Designing a minibinder for a bacterial four-helix bundle protein

The target is a bacterial four-helix bundle protein, or possibly one domain of it.

Target sequence: MAVVHFYFALPNSTIAQVLGKQVLRSATSVGKHYREACRAKSSADFVSKLEGGLQKLDETGYWLELLQDAEIANADRIKPLAVETNELLSIFVSVVKSVKFPARA

Starting design: SRPERELERLQRLYAEAARETRETGSTSSLKRVQAELERFIAENKDDPELVAQAGAPLLQALPFILAARYGREGSFFFGLLFPND

Computed backbone of the complex, before any changes:
Amino acid sequence: MAVVHFYFALPNSTIAQVLGKQVLRSATSVGKHYREACRAKSSADFVSKLEGGLQKLDETGYWLELLQDAEIANADRIKPLAVETNELLSIFVSVVKSVKFPARA
Amino acid sequence: SRPERELERLQRLYAEAARETRETGSTSSLKRVQAELERFIAENKDDPELVAQAGAPLLQALPFILAARYGREGSFFFGLLFPND
Repeated sequence: MAVVHFYFALPNSTIAQVLGKQVLRSATSVGKHYREACRAKSSADFVSKLEGGLQKLDETGYWLELLQDAEIANADRIKPLAVETNELLSIFVSVVKSVKFPARA
Repeated sequence: SRPERELERLQRLYAEAARETRETGSTSSLKRVQAELERFIAENKDDPELVAQAGAPLLQALPFILAARYGREGSFFFGLLFPND
């Protein structure tokens, strides 16, 4: 998995390891919320779980920004992850809006 | 019922579109089915169970979209998204 390879490739410095673990934790939590949303039994449950995933995507973006701002590791390695995180966040927002505000049919 | 039959049709179209994306990398059919699912949600907004059932395929398309855009090995999130069977 690319997220595990990302973490493994980080420098051995204490700050890189702390921030990298936060990225790993929040990114895997996105997967958990995604899975729960896919199993939802009502629109309210679906939105609740997906909004939890949004919070973890936003958190993942934050940890990646800190890794970049601390000049830890290669910025070329961080930027693609941040771009994908933002894209996935936008998709989650769009899906939530489709369920919460469907009157745009 | 008619809405339930329409959802079954959309679920079959989703499965076909997902297979096409997996085999060819093209997301055009997936995007078309997503638009139909969004319309279905709008038309059935007062049935929370149907809305949730239609929402699931909207999310389940994401790993296929990520794999098509970034590659399975290049995507950060591809391996973390585990949809229902």

Nothing here was measured: all structures and effects on binding come from computation.

The 85-residue binder lays its third helix against the target, with L59 among hydrophobic side chains and Y70 beside a pair of glutamates. Its second helix reaches the target's C-terminal end, and a loop carrying F76 and F77 rests between target helices. Each variant is built on, and compared with, the best design so far, called the working design. Substitutions always name binder residues.

1. Binder K45, L58 and L66 touch target P102, V95 and E84, respectively. Where does the K45L, L58I, L66R variant stand against the working design? Result: Far behind in predicted binding. No reliable complex emerges, so the responsible substitution cannot be identified.

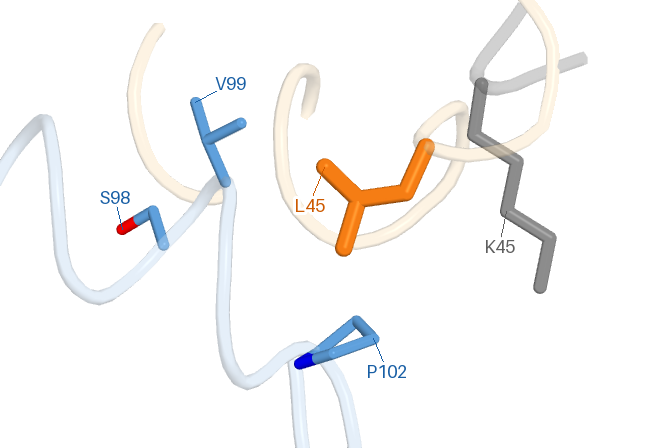
K45L near target S98, V99 and P102, with the old side chain gray, the new one orange and target residues blue. Throughout, dashed lines are the polar contacts of just the one model drawn; the description keeps to bonds found in a majority of the models.

2. Binder A52 touches target S42, L59 nestles among target Y34, F46, L50 and V95, and L62 meets target L88, I91 and F92. Do A52H, L59K and L62F leave affinity intact? Result: No, predicted affinity drops steeply. The binder's placement becomes uncertain. Burying lysine's charge in a hydrophobic pocket is one plausible cause.

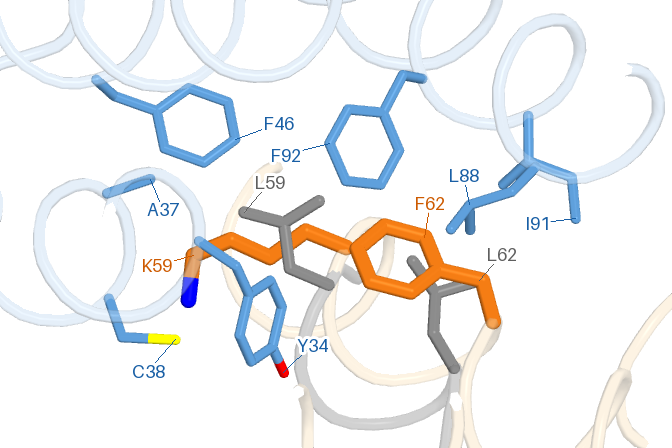
L59K and L62F with target Y34, F46, L88, I91 and F92.

3. Binder A42 rests on target P102, and loop residue S75 hydrogen-bonds to target E84. Do A42I and S75R improve recognition? Result: No, modelled recognition worsens. I42 keeps its contact, but R75 finds no steady partner despite its complementary charge. The short serine may suit this spot better.

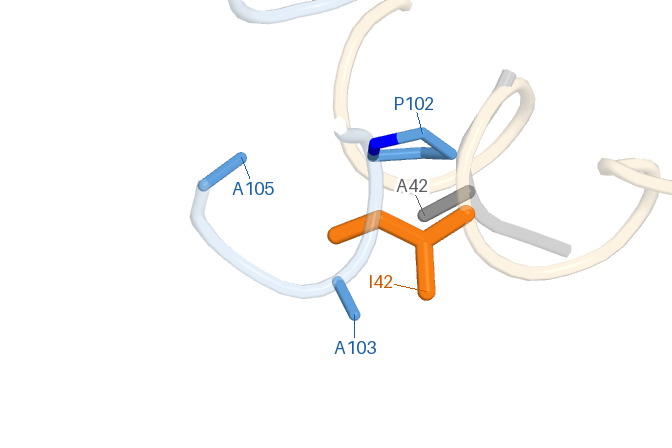
A42I beside target P102, A103 and A105.

4. Binder L62 touches target L88, I91 and F92, while F77 fills a pocket lined by target A27, V30, L57, T85 and L88. Is L62F with F77K a gain, a loss or neutral? Result: A large predicted loss. No dependable pose is found. Lysine probably suits the greasy pocket poorly, though L62F may contribute.

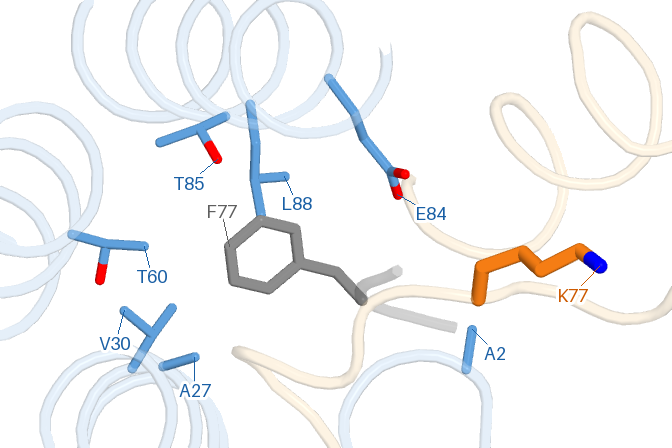
F77K, laid onto the earlier design's pose, with target A27, V30, T85 and L88.

5. Binder L58 leans on target V95, and F77 occupies its pocket. Quick check on L58Y with F77M: gain, loss or wash? Result: A heavy computed loss. The model cannot settle on a complex. Methionine may be a poor stand-in for a flat ring, or tyrosine too bulky at 58.

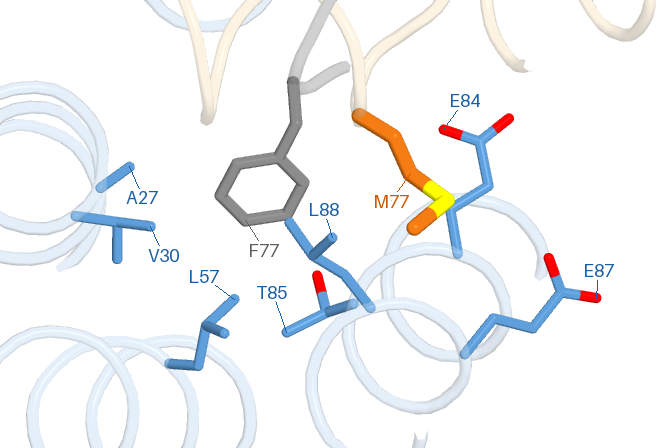
F77M with target A27, V30, L57 and L88.

6. Binder Y70 hydrogen-bonds to target E87, F77 touches target V30 within its pocket, and P83 rests on target Y34. Where does Y70F, F77Y, P83Y place? Result: Behind in predicted binding. Y77 trades the V30 contact for a hydrogen bond to target T85. F70 cannot bond to E87 and Y83 leaves Y34, either of which could explain the decline.

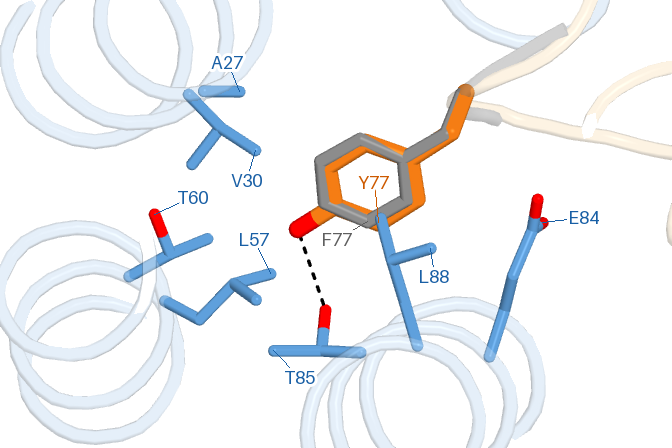
F77Y with target V30, L57, T85 and L88.

7. Binder P63, in the third helix, grazes target Y34, and Y70 contacts target E84 and E87. Do P63S and Y70R leave affinity intact? Result: Predicted affinity actually rises sharply. R70 forms a salt bridge with E87 and a hydrogen bond to the backbone of target P80, while S63 makes only glancing contacts. Charge pairing and a more regular helix without proline may both help. This becomes the working design.

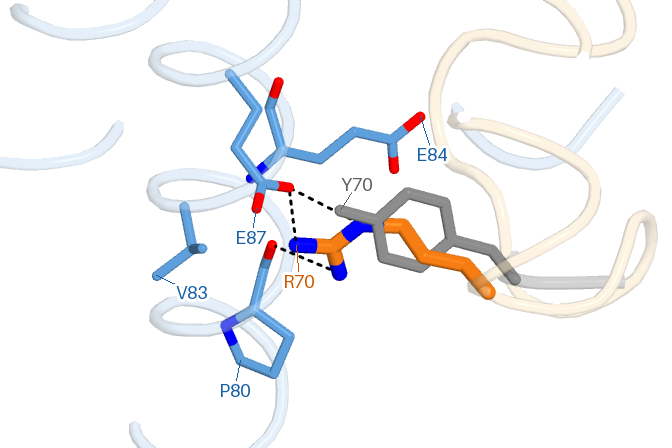
Y70R with target P80, V83, E84 and E87.

8. Binder E36 and L37, in the second helix, and P57, in the third, have no steady target contacts. Do E36R, L37A and P57I improve recognition? Result: Yes, modelled recognition improves. The new residues also stay off the target, although binder E43 now reaches target A105. The benefit may be indirect, perhaps through helix shape. All three substitutions join the working design.

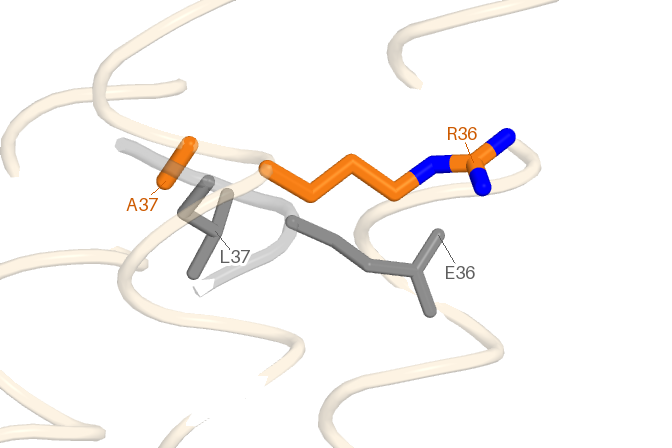
E36R and L37A, with no target residue close enough to draw.

9. Binder A42 now touches target A105, L59 meets target Y34, F46, L50, F92 and V95, and binder L81 lies on target Y34 and L88. Are A42V, L59Q and L81V together a gain, a loss or neutral? Result: A large predicted loss. V42 shifts to target P102 and A103, V81 keeps its partners, and Q59 loses F46 and F92. A polar amide in this hydrophobic pocket is a likely liability.

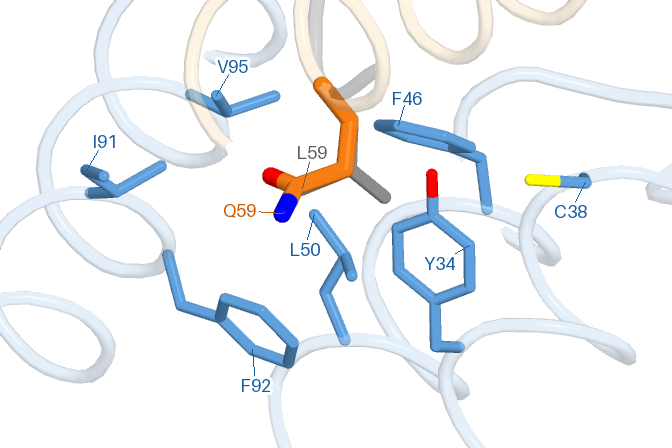
L59Q with target Y34, F46, L50, F92 and V95.

10. Binder A42 touches target A105, and L59 fills its pocket. A42K with L59N: gain, loss or wash? Result: A computed loss. K42 moves to target A103, and N59 loses target F46. Burying an amide again looks costly, although its effect is not isolated.

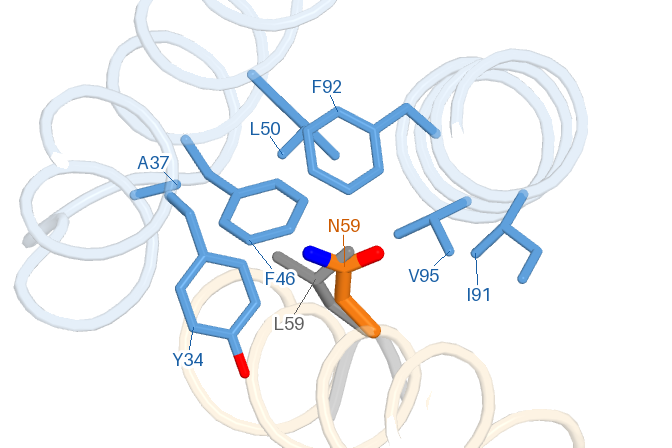
L59N with target Y34, F46, L50, F92 and V95.

11. Binder K45 rests on target P102, and R70 pairs with target E87. Where does K45D, R70H stand? Result: About level in predicted binding, so the working design stays. D45 still touches P102, and H70 hydrogen-bonds to E87. A full salt bridge therefore seems dispensable.

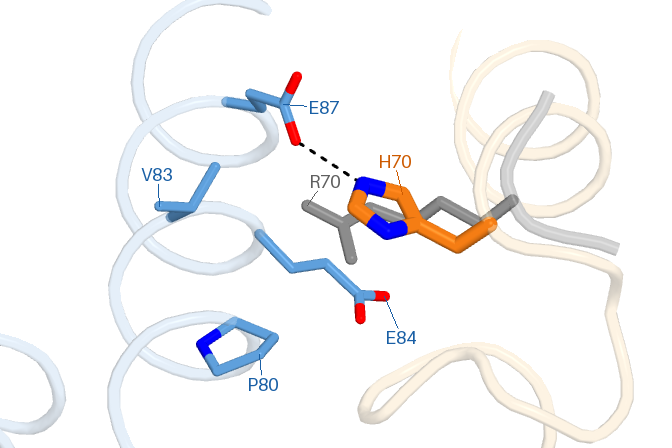
R70H with target P80, V83, E84 and E87.

12. Binder P48 touches target S42 and shares a backbone hydrogen bond with target S43, L59 fills its pocket, and F78 brushes target E84. Do P48Y, L59V and F78Y leave affinity intact? Result: Yes, predicted affinity is about the same, and none is adopted. Y48 keeps the backbone bond, and Y78 remains peripheral. V59 retains all five of leucine's partners, suggesting that a smaller hydrophobic side chain suffices.

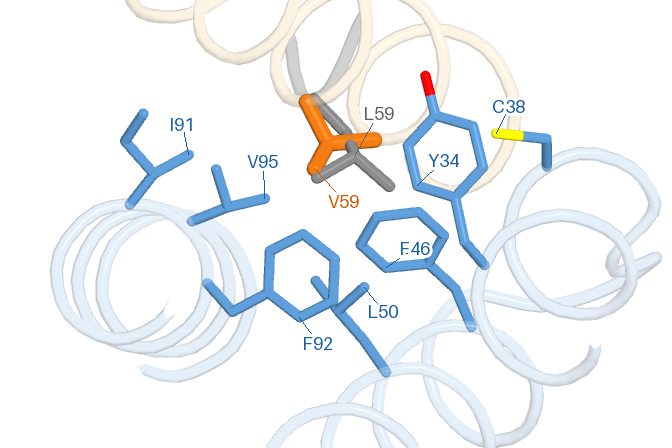
L59V with target Y34, F46, L50, F92 and V95.

13. Binder K45 touches target P102, and L59 reaches target F46, L50 and F92. Do K45I and L59G improve recognition? Result: No, modelled recognition worsens. I45 keeps its contact, but G59 only skims target Y34 and V95. Glycine probably leaves the pocket empty and may loosen the helix.

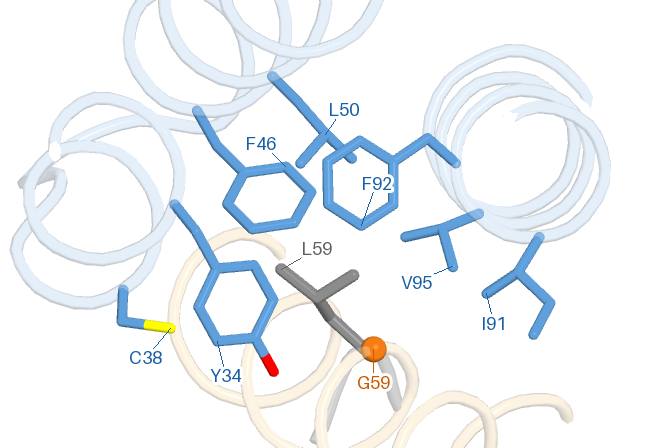
L59G with target Y34, F46, L50, F92 and V95.

14. Binder L58 touches target V95, F77 sits in its pocket, and F82 grazes target Y34. Is L58Q, F77Y, F82H a gain, a loss or neutral? Result: Roughly neutral in the prediction, so the working design stays. Q58 adds a hydrogen bond to target S98, and H82 remains peripheral. Y77 again loses target V30 and bonds to T85. Tyrosine appears tolerable, hinting that the other substitutions held back variant 6.

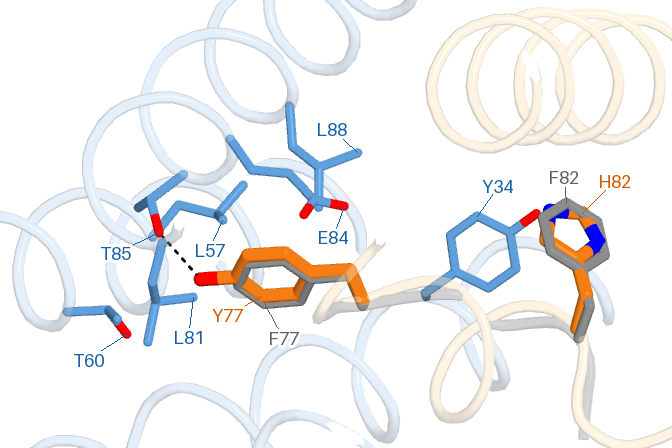
F77Y and F82H with target Y34, L57, T85 and L88.

15. Binder A52 and A56 touch target S42 and C38, respectively, while F76 lies against target F6, P80 and L81. A52F, A56D, F76W: gain, loss or wash? Result: A computed loss. F52 spreads across target A40 to S43, D56 meets target F46, and W76 shifts toward target V23 and L64. The added bulk, or a charge beside an aromatic ring, may disturb the fit.

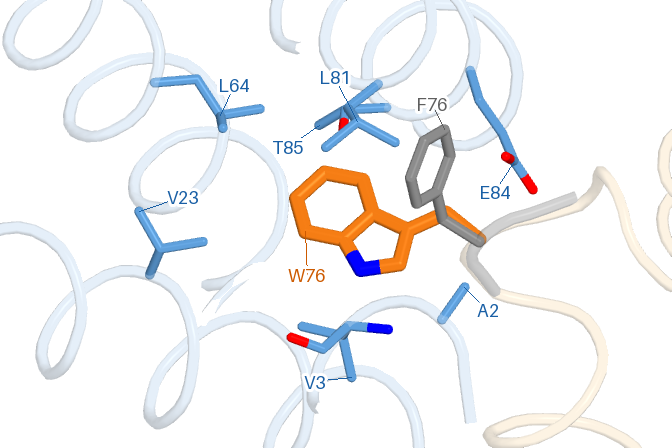
F76W with target V3, V23, L64 and L81.

16. Binder A52 touches target S42, and F76 combines hydrophobic contacts with backbone hydrogen bonds to target V3 and E84. Where does A52N, F76D stand? Result: Far behind in predicted binding. N52 bonds to the backbone of target A40, but D76 has only a backbone bond to target A2. Losing the ring and putting an acid near E84 probably both hurt.

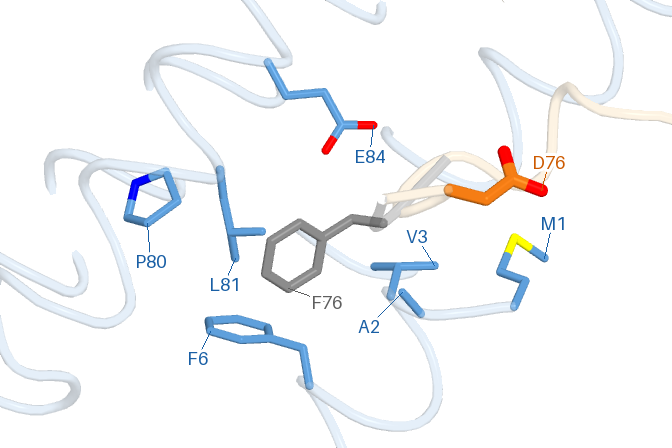
F76D with target A2, V3, F6, L81 and E84.

17. Binder L59 fills its pocket, L66 lies on target E87, L88 and I91, and E73 has no steady partner. Do L59P, L66S and E73S leave affinity intact? Result: No, predicted affinity falls sharply. P59 keeps only target Y34 and V95, S66 swaps its packing for a hydrogen bond to E87, and S73 stays unengaged. Lost hydrophobic contact and a proline in the helix are likely causes.

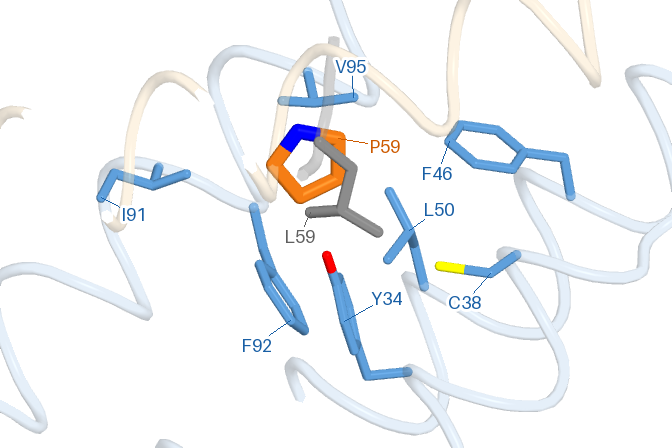
L59P with target Y34, F46, L50, F92 and V95.

18. Binder Q60 touches target C38, and F77 is lodged among target A27, V30, L57 and L88. Do Q60F and F77E improve recognition? Result: No, modelled recognition worsens. F60 adds contact with target Y34, but E77 abandons the pocket and merely brushes target M1. A carboxylate presumably cannot be buried there cheaply.

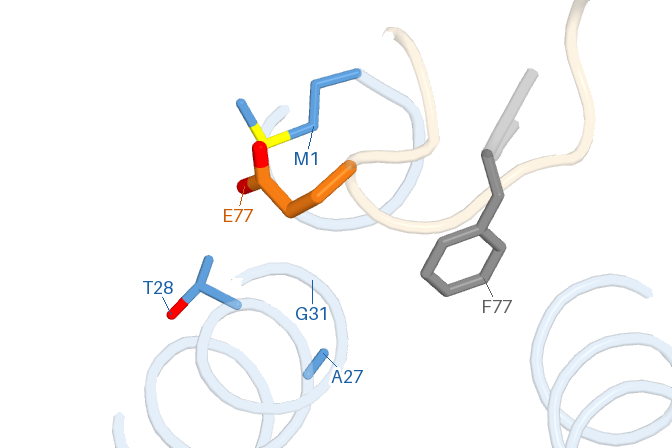
F77E, with the old binder laid onto the new pose, near target M1, A27, T28 and G31.

19. Binder I41 touches target V99, E49 grazes target K41, and L62 meets target I91. Is I41L, E49F, L62I a gain, a loss or neutral? Result: About neutral in the prediction, and not carried forward. L41 shifts to target S98, F49 rests on K41, and I62 keeps I91. The two conservative swaps seem to preserve enough packing.

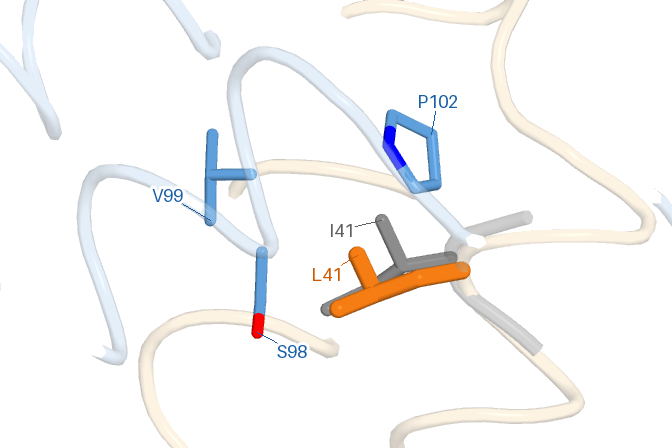
I41L with target S98, V99 and P102.

The best design overall is variant 8, carrying E36R, L37A, P57I, P63S and Y70R. It is predicted to bind far better than the starting design, with a confidently modelled interface.

Final design: SRPERELERLQRLYAEAARETRETGSTSSLKRVQARAERFIAENKDDPELVAQAGAILLQALSFILAARRGREGSFFFGLLFPND

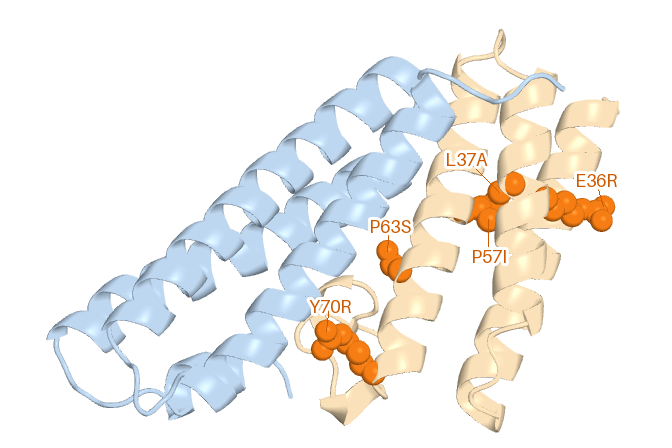
The final complex, with the target pale blue, the binder pale orange and side chains that differ from the start as orange spheres.

What does this target want from a binder? The predictions favor a hydrophobic side chain at binder position 59, leucine or valine, against target Y34, F46, L50, F92 and V95. They favor phenylalanine at 76 and phenylalanine or tyrosine at 77, with the loop backbone bonded to target E84. Aliphatic residues at 62 and 66 cover target I91, serine at 75 bonds to target E84, and arginine or histidine at 70 engages target E87. Both improvements removed a proline from the third helix, though always alongside other substitutions.

The predictions disfavor charges, amides, glycine or proline at 59, and charges at 76 or 77. Every variant that enlarged A42 or A52, or put phenylalanine at 62, also fared worse. Since no substitution was tested alone, these preferences remain inferences.